# Redesigning a minibinder against a rotifer bromodomain protein

The target, a bromo domain-containing protein from Rotaria sp. Silwood2: MAWPFQKPVDIKDVPNYYSIIKDPMDLTTLKTKVMNSKFKTICDYIRDVNKIFNNCRQFNPINSTFSQCANVVDNYFRQLLENLMIKDYN

The starting binder, 87 residues long: SRLARYRRFLEERGLFNVDNMDDDEVEDYAEFFIDLEERGKNTPEELRRAREVALYFFDKAETGSPEELAEEAARLAARRAARRARQ

The predicted pose of the binder on its target:
Amino acid sequence: MAWPFQKPVDIKDVPNYYSIIKDPMDLTTLKTKVMNSKFKTICDYIRDVNKIFNNCRQFNPINSTFSQCANVVDNYFRQLLENLMIKDYN
Amino acid sequence: SRLARYRRFLEERGLFNVDNMDDDEVEDYAEFFIDLEERGKNTPEELRRAREVALYFFDKAETGSPEELAEEAARLAARRAARRARQ
């Protein structure tokens, strides 16, 4: 499975998801928020991205393919943001 | 220590999982966000660049495999390490 966070989780596919995850987030919802300029600070954006990873690790076992994928993308996001935005600060 | 204070700063604000960050990442991020907190708002240029990075991230996250993303992350980390070594 390539990437499990592309869209909101469908309750018909995962009936108990929203009883466990109270603050859901996904890449499509985030992308829409960015395209609509819904973020006032980059902190708000980063917190929403982290929800995707944290929800995945909360819902899935630590050694599952889904949690490992979240760790990979989490690290990628952090390296990308540092390299393209943060590195030139100072 | 300075790095311990930086890790605590980032962790308390819920911005990153500091356990997965190396010292260089912690230093770069903490210095940026401490300054941002003191200013109270991002500059227009910071928001523009963050938007560009976000759109790039979404494209790569939507189309790339985990292996491809891990390889690019490693290249980016190596570039950071090389920058720090020159200082």

The site is mostly helical. Target residues such as V34, I42, I46, Y76, L80 and M85 offer hydrophobic surface, alongside the charged K31, R78 and E82. Structures and outcomes here are all computed, and nothing is measured in a lab. Each candidate is compared with the baseline, the best design so far.

## 1. Positions 70 and 80

Do A to V at position 70 and R to L at position 80 raise or lower affinity?

Neither, as predicted. Valine sits closer against target V72, while leucine keeps arginine's contact with target E82 but cannot hydrogen-bond to Q79. The baseline stays.

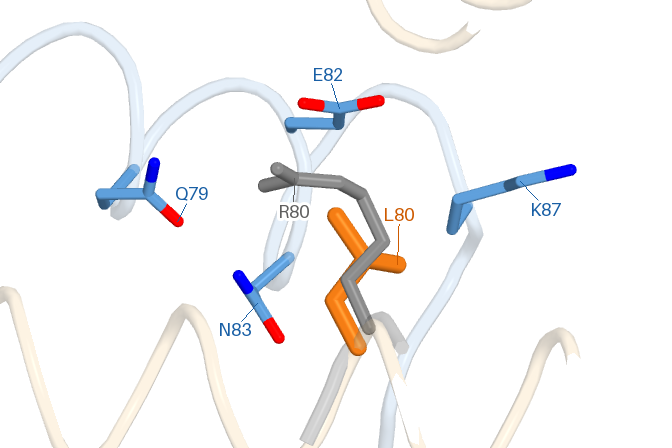
R to L at position 80 near target Q79, E82, N83 and K87, with the old side chain gray, the new orange and target residues blue. Throughout, dashed lines are the polar contacts of just the one model drawn; the discussion ignores those that don't recur across predictions.

## 2. Positions 35 and 73

Do D to A at position 35 and A to F at position 73 strengthen, weaken or preserve binding?

They weaken it, by this estimate. Alanine gives up aspartate's hydrogen bond and packing with target Y89. Phenylalanine reaches beyond target Y76 to N75 and Q79, yet the pair is dropped.

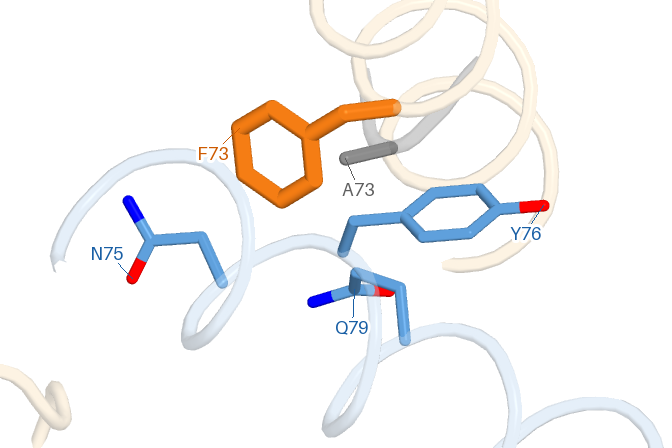
A to F at position 73, with target N75, Y76 and Q79.

## 3. Positions 32 and 46

Are F to G at position 32 and E to V at position 46 good or bad news?

Bad news: predicted binding suffers. Glycine vacates the ring's place against target I42, M85, I86 and Y89, and valine loses glutamate's contact with M85. Lost packing and glycine's poor fit in helices are plausible causes.

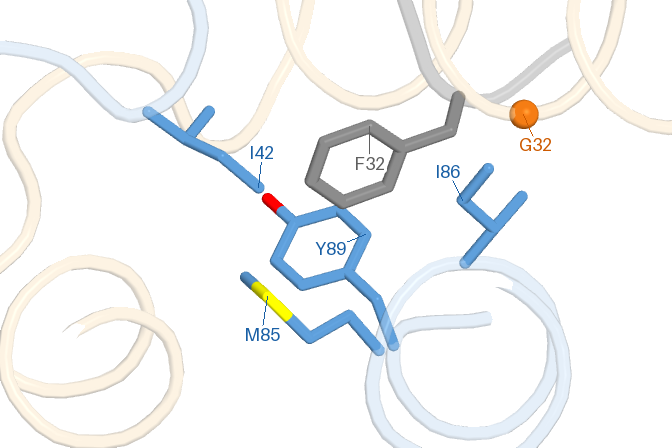
F to G at position 32, with target I42, M85, I86 and Y89.

## 4. Positions 29 and 57

With Y to D at position 29 and F to Y at position 57, is affinity gained or lost?

Predicted affinity falls sharply. Aspartate forms a salt bridge with target R78, but lies near the like-charged E82 and gives up tyrosine's backbone hydrogen bonds and packing on L81 and I86. Position 57 loses target L27 and brings a hydroxyl among V73, F77 and L80. Either substitution could be responsible.

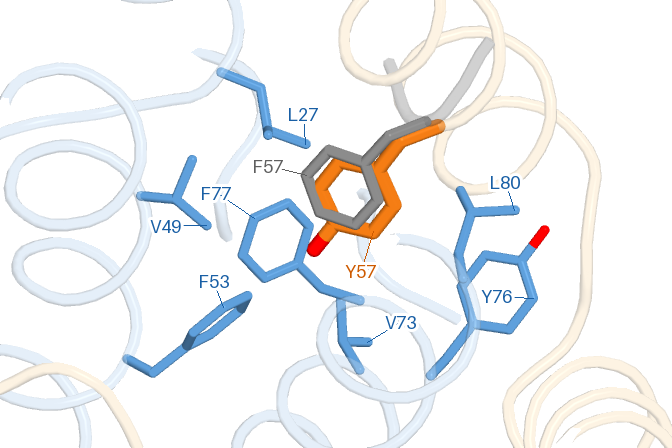
F to Y at position 57, with target L27, V73, Y76, F77 and L80.

## 5. Positions 29 and 66

What is the best estimate for Y to L at position 29 with P to L at position 66?

Binding strengthens, by this estimate. Leucine 29 sheds tyrosine's hydrogen bonds but still rests on target E82 and I86. Leucine 66 settles against target C69 and V72, which proline only grazes. The credit cannot be divided, and both substitutions enter the baseline.

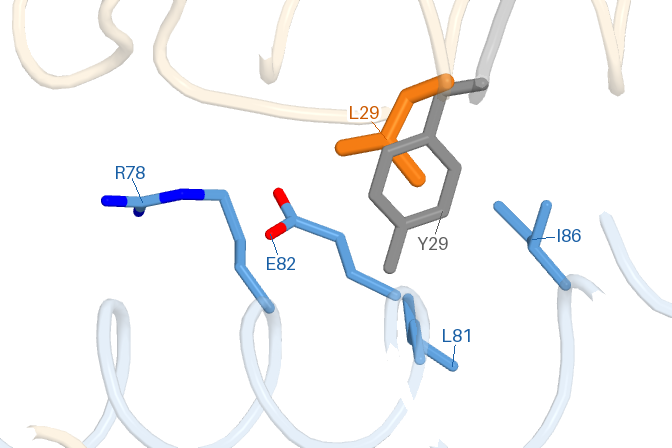
Y to L at position 29, with target R78, L81, E82 and I86.

## 6. Positions 57 and 58

What is the news for F to Y at position 57 with F to L at position 58?

Very bad: predicted binding drops steeply. Leucine keeps the same target partners, L27, L30, K31 and V34. Tyrosine trades target L27 for V49. Both candidates carrying this tyrosine fare very poorly, suggesting that its hydroxyl is costly to bury, though neither tests it alone.

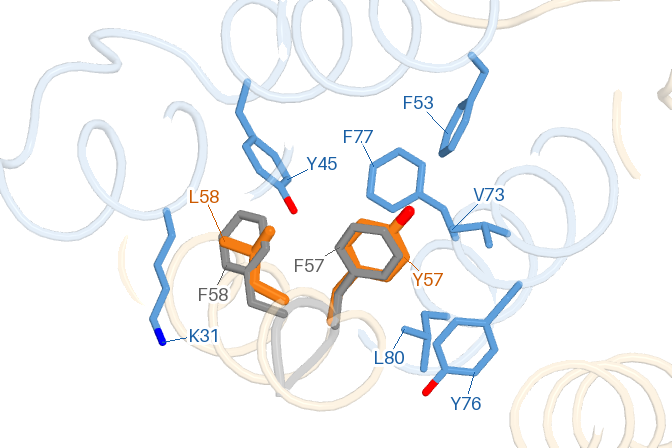
F to Y at position 57 and F to L at position 58, with target K31, Y45, V73, F77 and L80.

## 7. Position 60

Does K to D at position 60 lose or gain affinity?

It loses a great deal, as modelled. Both residues touch target Y76, and aspartate even adds a hydrogen bond, so the local contacts do not explain the loss. Lysine's long, positively charged chain may suit the aromatic ring better.

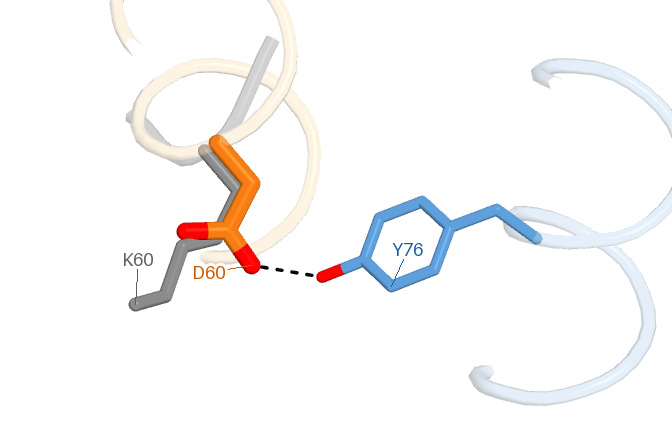
K to D at position 60, with target Y76.

## 8. Position 16

Does F to Y at position 16 strengthen, weaken or preserve binding?

It preserves binding, by this estimate. The loop residue leaves target I46 and L81 for R57 and N71, hydrogen-bonding to the latter. The new contacts may offset the lost ones, and the baseline stays.

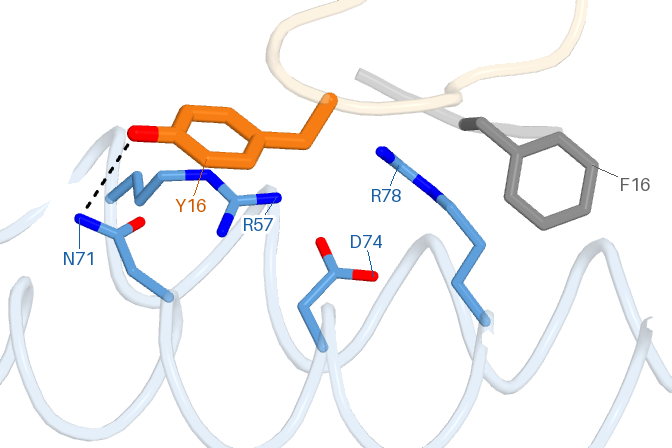
F to Y at position 16, with the old binder overlaid on the new pose, near target R57, N71, D74 and R78.

## 9. Positions 15 and 42

Are L to F at position 15 and N to K at position 42 good or bad news?

Bad news: predicted binding declines. Phenylalanine keeps target I46 but swaps C43 for N50, and lysine loses asparagine's hydrogen bond to the backbone of target I42. Either could disturb how these binder loops sit.

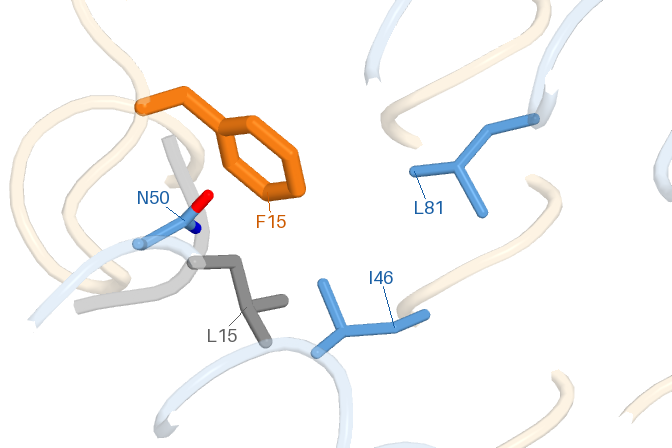
L to F at position 15, with the old binder overlaid on the new pose, near target I46, N50 and L81.

## 10. Position 61

Does A to L at position 61 raise or lower affinity?

It raises predicted affinity. Alanine only brushes target W3, Q6 and L27, whereas leucine nestles against W3, L27 and V73 and gains a backbone hydrogen bond to W3. It probably fills spare hydrophobic space, and it joins the baseline.

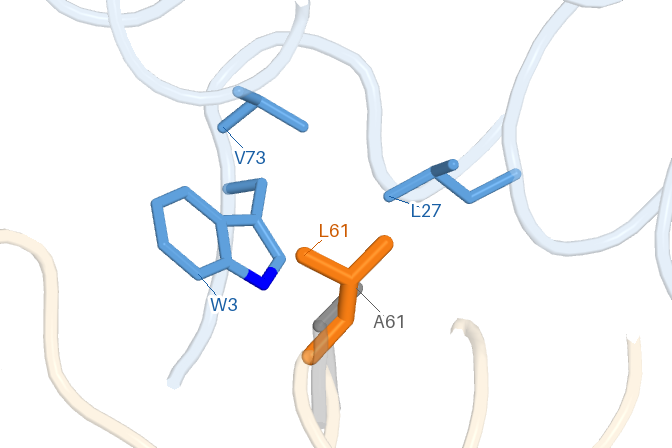
A to L at position 61, with target W3, L27 and V73.

## 11. Position 15

What is the best estimate for L to M at position 15?

Binding is preserved, by this estimate. Methionine, similarly sized and nonpolar, covers target C43 and I46 as leucine does. The baseline keeps leucine.

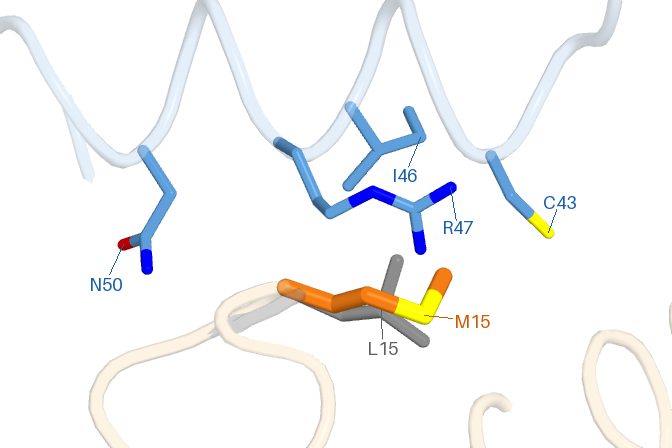
L to M at position 15, with target C43, I46, R47 and N50.

## 12. Positions 36 and 55

What is the news for L to F at position 36 with L to V at position 55?

Neutral, in the prediction. Phenylalanine meets target I42 just as leucine does, and position 55 remains at the fringe near target M35. Neither is kept.

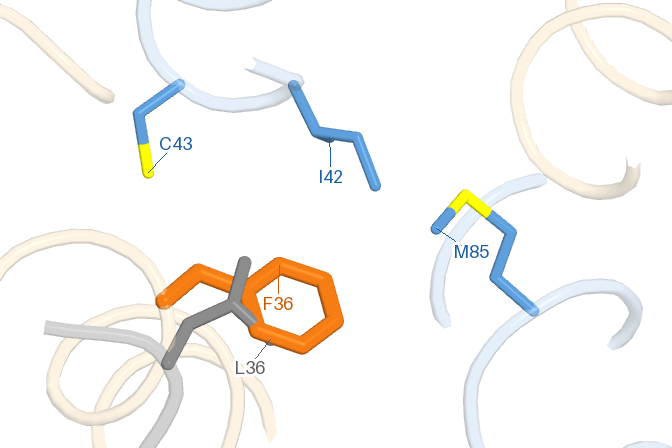
L to F at position 36, with target I42, C43 and M85.

## 13. Positions 58 and 66

With F to L at position 58 and L to P at position 66, is affinity gained or lost?

Neither, as modelled. Leucine 58 loses target L30 but holds K31 and V34, while proline loses target C69 and V72 but holds M1 and W3. This tolerance further implicates the tyrosine in candidate 6 and suggests that leucine 66 is dispensable here. The baseline is unchanged.

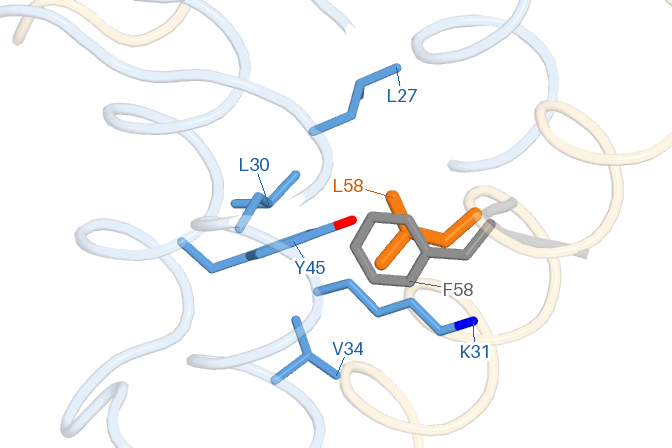
F to L at position 58, with target L27, L30, K31, V34 and Y45.

## 14. Positions 46 and 69

Do E to L at position 46 and L to F at position 69 strengthen, weaken or preserve binding?

They weaken it, by this estimate. Leucine adds packing on target I42 and M85, and phenylalanine retains target W3 and Y76. However, binder N42 loses its hold on target I42, perhaps through crowding.

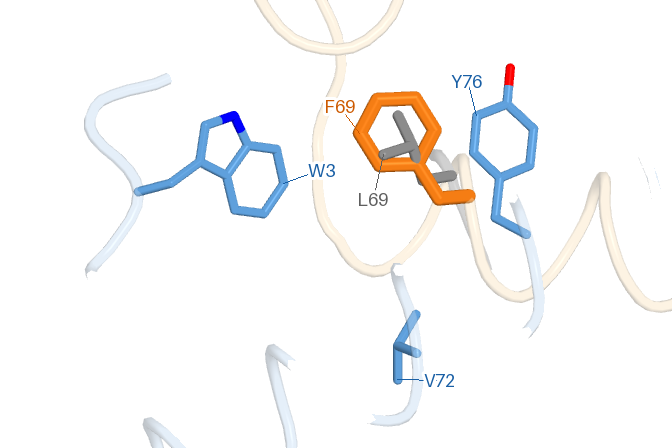
L to F at position 69, with target W3, V72 and Y76.

## 15. Positions 29 and 76

Are L to I at position 29 and L to F at position 76 good or bad news?

Neutral news: predicted binding holds. Isoleucine keeps target R78 and I86 but loses E82. Phenylalanine adds target L80 but loses a backbone hydrogen bond to N83. Neither is carried forward.

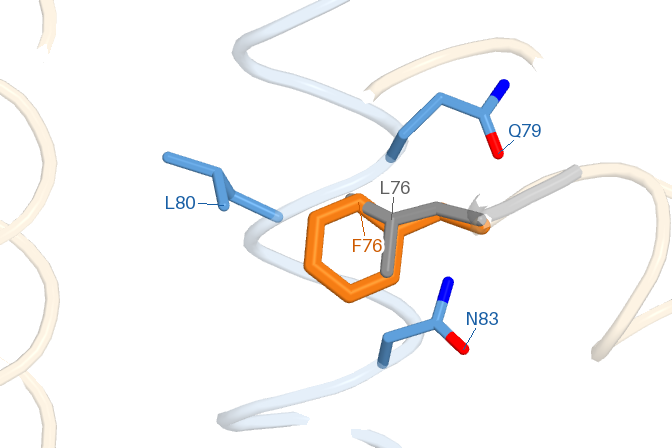
L to F at position 76, with target Q79, L80 and N83.

## 16. Positions 45 and 55

Do E to R at position 45 and L to Q at position 55 raise or lower affinity?

Neither is predicted. Position 45 loses a glancing contact with target Y89, and position 55 still only skims target M35. Both probably lie too far out to matter.

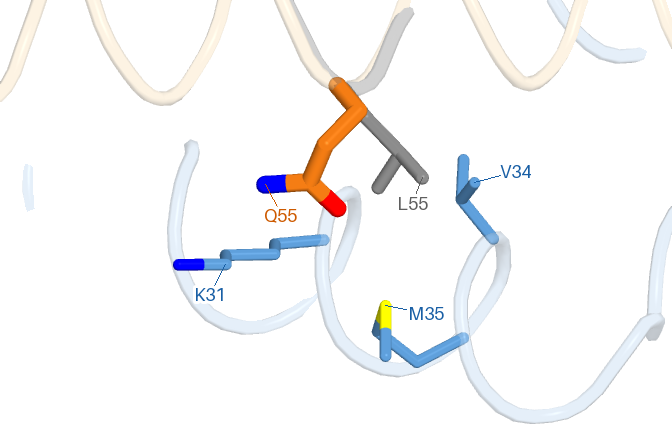
L to Q at position 55, with target K31, V34 and M35.

## What this target wants

The best design is candidate 10, with leucine at positions 29, 61 and 66, and its predicted binding far exceeds that of the start: SRLARYRRFLEERGLFNVDNMDDDEVEDLAEFFIDLEERGKNTPEELRRAREVALYFFDKLETGSLEELAEEAARLAARRAARRARQ

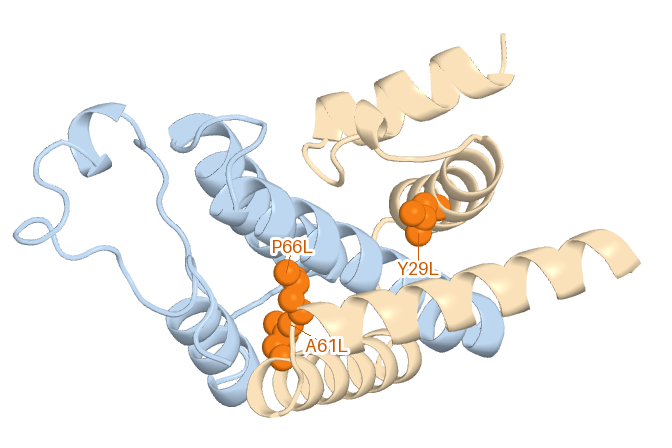
The final complex, with the target pale blue, the binder pale orange and the substituted side chains as orange spheres.

The predictions favor hydrophobic side chains that fit the available space. The clearest case is leucine at position 61, against target W3, L27 and V73. Nearby, they favor phenylalanine at position 57 among target V73, Y76, F77 and L80, and lysine at position 60 against target Y76.

Paired substitutions, which are less conclusive, support phenylalanine at position 32, leucine or isoleucine at 29, and asparagine at 42 for its hydrogen bond to the target backbone. Position 15 accepts leucine or methionine, and position 58 phenylalanine or leucine.

The predictions argue against aspartate at position 60 and, less directly, tyrosine at 57 and glycine at 32. Extra bulk or an extra hydrogen bond does not by itself improve predicted binding.